Student: What can a binder offer a helical surface crowded with arginines, with a few acidic and hydrophobic side chains among them? That is the site on DNA recombination-mediator protein A from Micromonosporaceae.

The target sequence is MSKRVVRVGVTGHVRLTRGSARPIYRALVDVLRAQQQHGVLHGVTCLADGADKLFARAVRDLAGTFDVVLPEPPGGARDIRRLLRRARWVLRMPAHPRPEARYAAASAEMLRQCDLLIAVWDGNPDGIHGGTAHTVARAREMGVPVRVIWPPKAKRRGHQVGGGSASHSILVPAVAASTSG

The starting 75-residue minibinder is MAEDFKPDGADSDEARFLIYATLLMQQAADLEEAARELAAAKSREEREDIIEEIEMYFHGASRRIRELRRIAERQ

A model of the two together, with the target as the first chain:
Amino acid sequence: MSKRVVRVGVTGHVRLTRGSARPIYRALVDVLRAQQQHGVLHGVTCLADGADKLFARAVRDLAGTFDVVLPEPPGGARDIRRLLRRARWVLRMPAHPRPEARYAAASAEMLRQCDLLIAVWDGNPDGIHGGTAHTVARAREMGVPVRVIWPPKAKRRGHQVGGGSASHSILVPAVAASTSG
Amino acid sequence: MAEDFKPDGADSDEARFLIYATLLMQQAADLEEAARELAAAKSREEREDIIEEIEMYFHGASRRIRELRRIAERQ
């Protein structure tokens, strides 16, 4: 008779090591398959790099559909543009001069559309506005259940803790044009 | 069993064949584009990123092929 739609959102770290992709993808598939037991799978993502891409691929591979909430016009990344072509619907958020506000607004809109949030998150509460920890906090405030994924082999890339912050190996703004390390 | 979550009550196996075949065609197109980019890539980081994307296509395709085989075996 009527088919229930299960709406699943995603948040997660952008900079993941290459060895992280497969274990995170498998964990995403496991959670999403469990949701398919309850209805037709529909994903919602802001389609950032890292976890969001893996999520979009996992939804596709399970024959689900997904919508994208874009915080800003898509960049030149070709793998992102390929994933955008596979989205059912793309919502473009209004412009905002501050990047963190754009991502926070897009994440909030995604959260209004989902029944469950998957967080690909190492659990570290430190982070930027509009990032993973912030989105998890917003989901909990809104009463959206959160499923955290961080498989044992997952690691963040280029994020230095302890002896140096992530910015110590990344050039300051005056030399930020060089992103090579 | 099979009817507890079907996309369409009638012809659900036929609909699944069409959906999965379409997904394979889309992946093939994406793989072709990614392979062309790999051939043109200039840096180690760019090459490694494209290889990772290609690896993920094969993970998805393998799952899909297993599902297609199960459906075909029912016929």

Tutor: Arginine can pair with a carboxylate, donate hydrogen bonds or lend its carbon stem to packing, so there are choices. Every structure and binding effect here is computed, not measured. We compare each variant with the incumbent, the best design so far.

Student: Take K6Y with E33Q. Binder K6 is in a loop with no steady contact, while E33 on helix 1 forms salt bridges with target R82 and R85. Would the binder hold on more firmly?

Tutor: No, far less firmly, the prediction says. No reliable pose emerges. Losing the charge at 33 is a plausible cause, but K6Y may contribute.

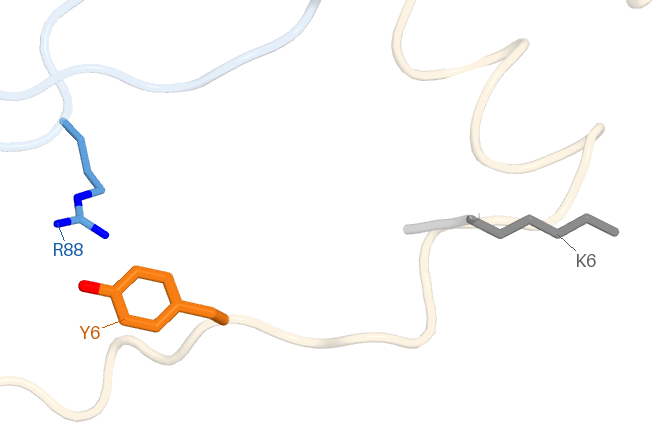
K6Y near target R88, overlaid on the earlier pose, with the old side chain gray, the new one orange and target residues blue. Throughout, dashed lines are the polar contacts of just the one model drawn; the text follows the consensus of the predictions, so the two can differ.

Student: E55 on binder helix 2 has no steady contact. How does E55D rank?

Tutor: Above the incumbent in predicted binding, so it carries forward. D55 forms a salt bridge with target R22, which loses its hydrogen bond to binder H59. The shorter side chain probably places the charge better.

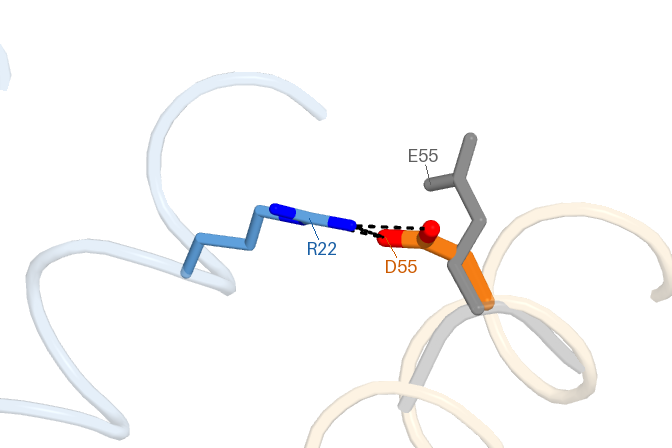
E55D with target R22.

Student: H59, on the same helix, now rests against target Y25. What does H59A do to the favourability of binding?

Tutor: It is predicted to go up, and we keep it. Alanine still touches Y25, and binder D55 gains a backbone hydrogen bond with target R22. Removing the ring may let the helix settle closer.

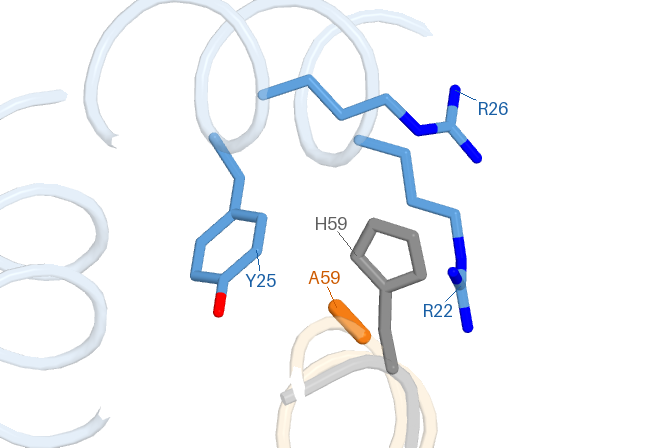
H59A with target R22, Y25 and R26.

Student: On helix 2, E48 packs and pairs with target R18, while R63 lies near target R33. Would E48L with R63L make binding worse or better?

Tutor: Better, as modelled, and both stay. L48 still packs against R18. L63 meets target V29, D61 and L62, and binder E67 pairs with R33. Swapping repulsion for hydrophobic packing may outweigh the lost salt bridges to R18, though neither substitution is tested alone.

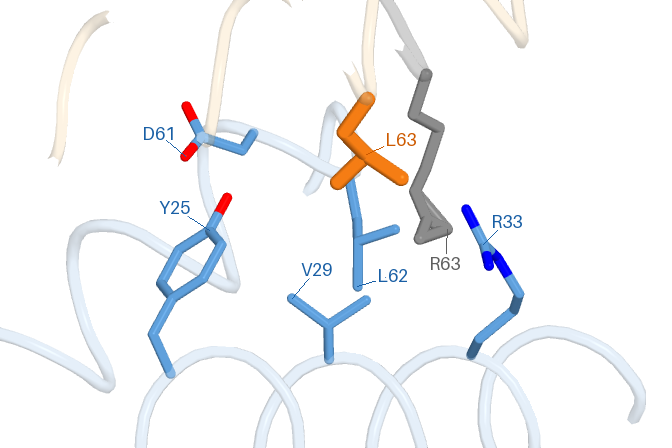
R63L with target Y25, V29, R33, D61 and L62.

Student: Consider L23I, Q27Y, E52Q and R64S together. On helix 1, L23 touches target R60 and A63, and Q27 has no steady partner. On helix 2, E52 touches target R18 and A21, and R64 pairs with target D61. Good or bad?

Tutor: Good for predicted binding, and all four join the incumbent. I23 keeps R60, Q52 keeps both neighbours, and S64 only grazes D61. Y27 now packs against D61 and hydrogen-bonds to it, perhaps replacing what R64 supplied, but the credit belongs to the set.

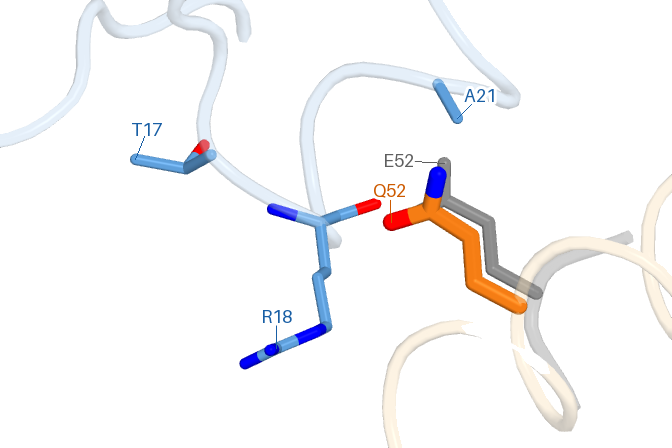
E52Q with target T17, R18 and A21.

Student: Binder I23 leans on target R60. Is binding gained or reduced with I23V?

Tutor: Reduced, by prediction. Valine hardly reaches R60, and packing is also lost at target D61 and R22. One carbon fewer seems to loosen the wider fit.

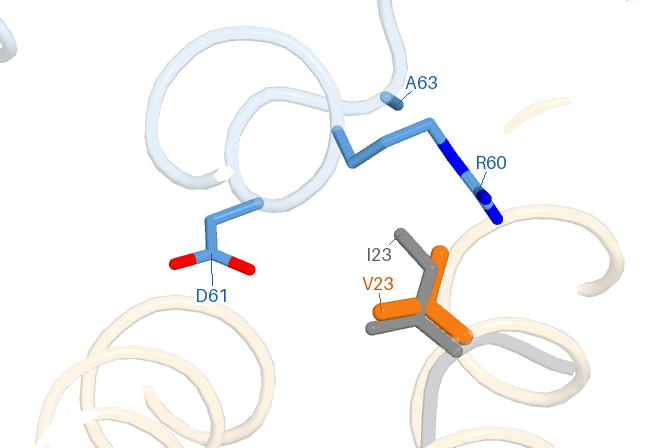
I23V with target R60, D61 and A63.

Student: Binder loop residue S43 has no lasting contact. Would S43G give a firmer hold?

Tutor: No, the expected hold is about the same, and the incumbent stays. Glycine finds no partner either.

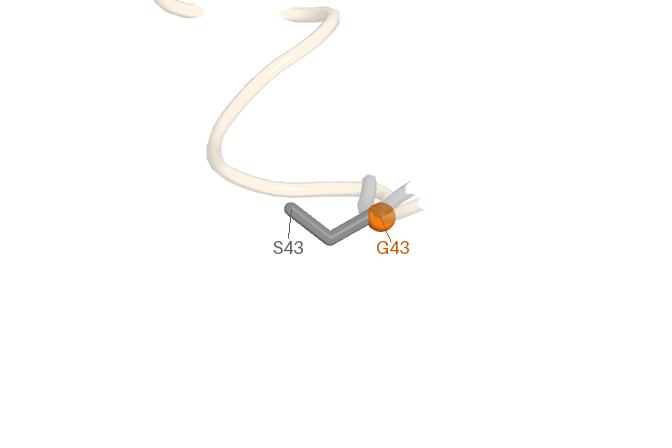
S43G, with no target residue close enough to draw.

Student: How does I23V with Y57F, A59K and L63V rank? I23 touches target R60. On helix 2, Y57 packs against target R57 and hydrogen-bonds to R82, A59 touches target Y25, and L63 touches target D61 and L62.

Tutor: Far below the incumbent in the prediction. V23 and F57 scarcely meet the target, and K59 brings positive charge near target R22 and R26, although V63 adds target Y25 and V29. Repulsion and the missing hydroxyl may compound the known cost of I23V.

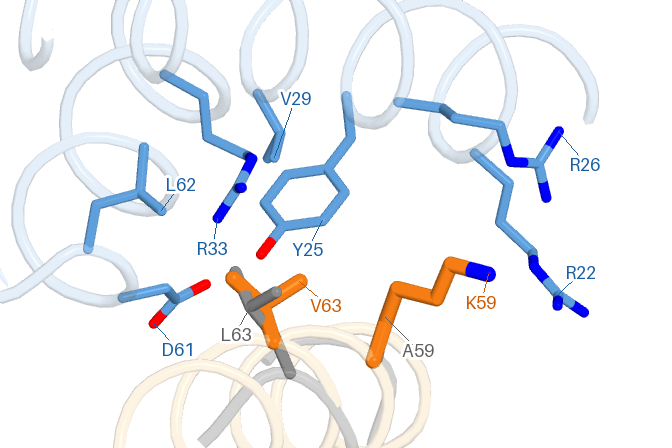
L63V and A59K with target R22, Y25, R26, V29, R33, D61 and L62.

Student: D30 on helix 1 packs against target R82 and pairs with R85 and R86, while I23 touches R60. How does I23V with D30E affect favourability?

Tutor: The computed favourability goes down. V23 again falls short, and E30 pairs with R60 and R86, giving up R85. Since I23V loses on its own, we cannot blame D30E.

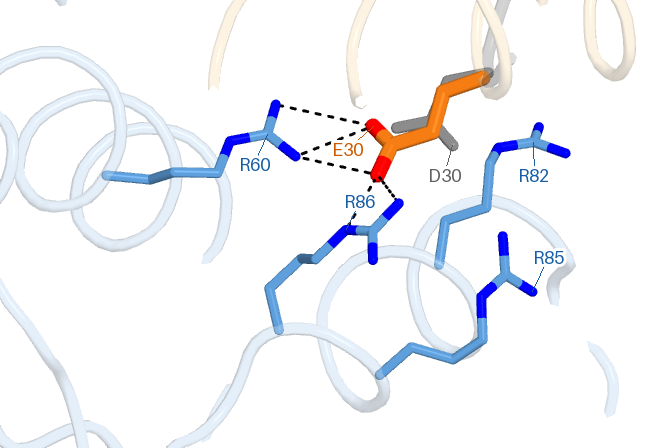
D30E with target R60, R82, R85 and R86.

Student: A34 on helix 1 just brushes target R82. Would A34L be worse or better?

Tutor: Neither, in the model, so it is not kept. Leucine packs against R82, but contacts elsewhere come and go, perhaps cancelling out.

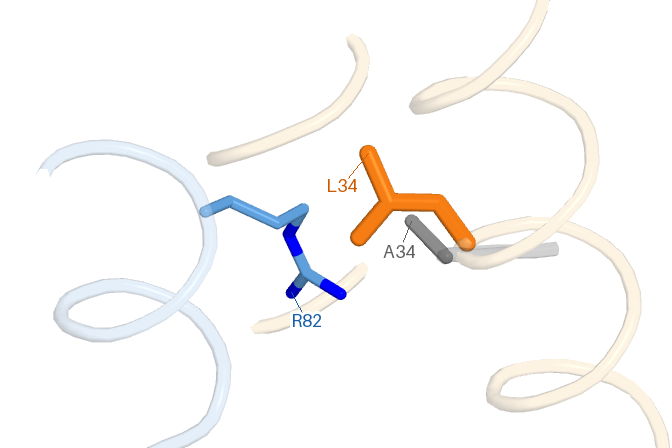
A34L with target R82.

Student: Binder E33 bridges target R82 and R85. Is E33T good or bad?

Tutor: Bad for predicted binding. Threonine has no steady partner, and binder D30 loses R85 too. This position appears to need a charge that reaches both arginines, consistent with the variant containing E33Q.

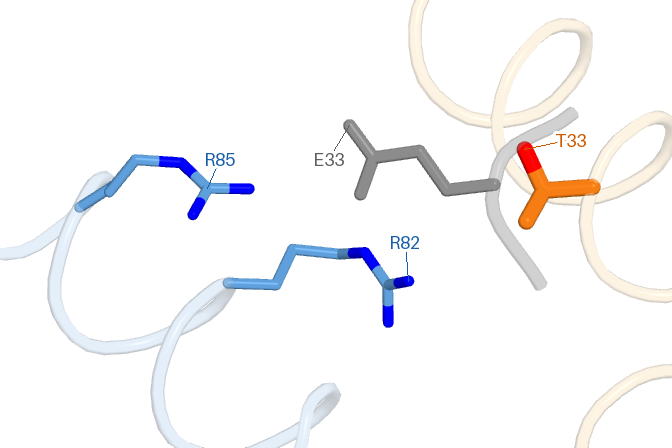
E33T with target R82 and R85.

Student: Is binding gained or reduced with Y27F, E46K, D55E and L63I? Y27 hydrogen-bonds to target D61, E46 on helix 2 has no steady contact, D55 pairs with target R22, and L63 touches target D61 and L62.

Tutor: The prediction has it greatly reduced. F27 loses D61, E55 barely meets R22, and K46 has no partner, while I63 adds target Y25 and V29. Reversing the helpful E55D probably hurts, as may the lost hydroxyl, but their shares are unknown.

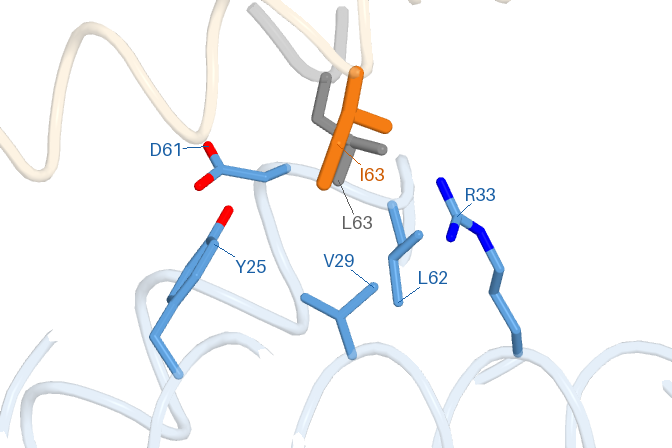
L63I with target Y25, V29, R33, D61 and L62.

Student: Binder K42 sits in a loop without a steady partner. Would K42T hold more firmly?

Tutor: No, about as firmly as before, by computation. Threonine also stays clear of the target, and the incumbent stands.

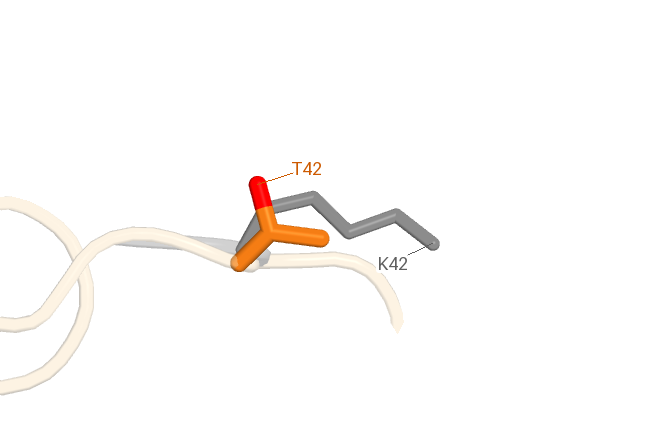
K42T, with no target residue near enough to show.

Student: Y20 on helix 1 lies against target L62 and A63. Where does Y20H rank?

Tutor: Level with the incumbent in predicted binding, so tyrosine stays. Histidine only skims target D61 and A63, suggesting that this packing contributes little.

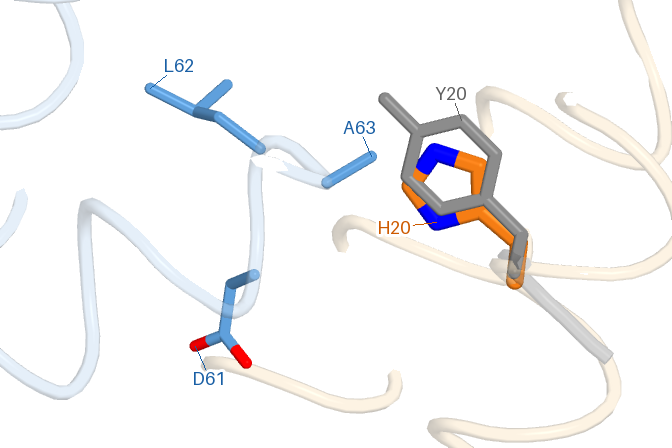
Y20H with target D61, L62 and A63.

Student: S12 on helix 1 makes no regular contact. What does S12I do to favourability?

Tutor: It is predicted to be essentially unaffected, and we keep serine. Isoleucine gains no steady contact either.

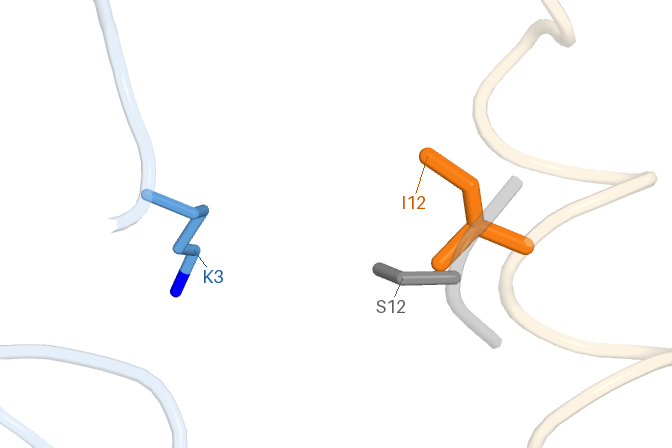
S12I with target K3.

Student: Would A34D, E37S, L48D and G60Y together be worse or better? A34 brushes target R82, E37 on helix 1 pairs with target R78 and R82, L48 packs against target R18, and G60 on helix 2 grazes target Y25 and D61.

Tutor: Worse, as modelled. D34 pairs with R78 and R82, S37 hydrogen-bonds to R78, D48 hardly touches R18, and Y60 packs against target Y25 and R57. The pose shifts, and binder D30 and E33 both lose R85. Tyrosine's bulk might force that shift, but no substitution is isolated.

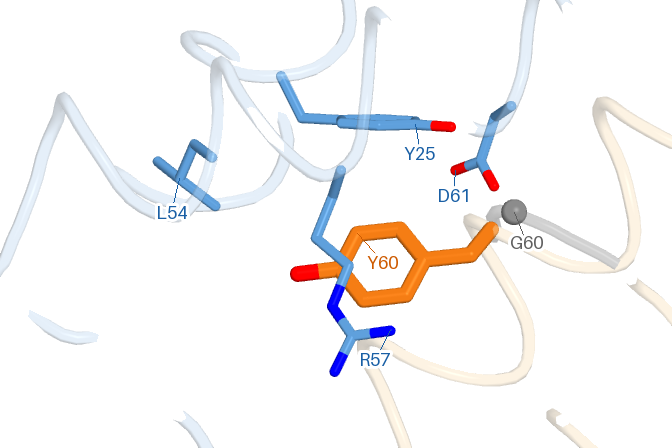
G60Y with target Y25, L54, R57 and D61.

Student: Which design is best overall?

Tutor: The one carrying L23I, Q27Y, E48L, E52Q, E55D, H59A, R63L and R64S. It has a confidently modelled interface and is predicted to bind far better than the start.

Its sequence is MAEDFKPDGADSDEARFLIYATILMQYAADLEEAARELAAAKSREERLDIIQEIDMYFAGASLSIRELRRIAERQ

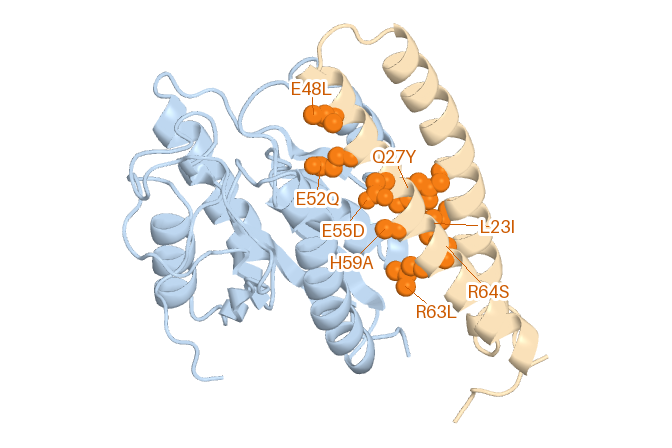
The final complex, with the target pale blue, the binder pale orange and side chains that differ from the start as orange spheres.

Student: So what does this target want?

Tutor: The predictions favor well-placed acids. Binder D30, E33 and E37 face target R78, R82, R85 and R86, while E45 and D49 meet R18, and the short D55 meets R22. Of these, only E33 and D55 are tested singly.

Between the charges, they favor isoleucine at binder position 23 against target R60, and alanine at 59 against target Y25. Binder Y27 and Y57 donate or share hydrogen bonds with target D61 and R82, and L63 packs against target L62, though that evidence comes from combined substitutions.

They argue against removing the charge at binder position 33, shrinking 23 to valine or lengthening 55, and less certainly against positive charge at 59 or 63 and bulk at 60. The single substitutions at 12, 20, 34, 42 and 43 make little predicted difference.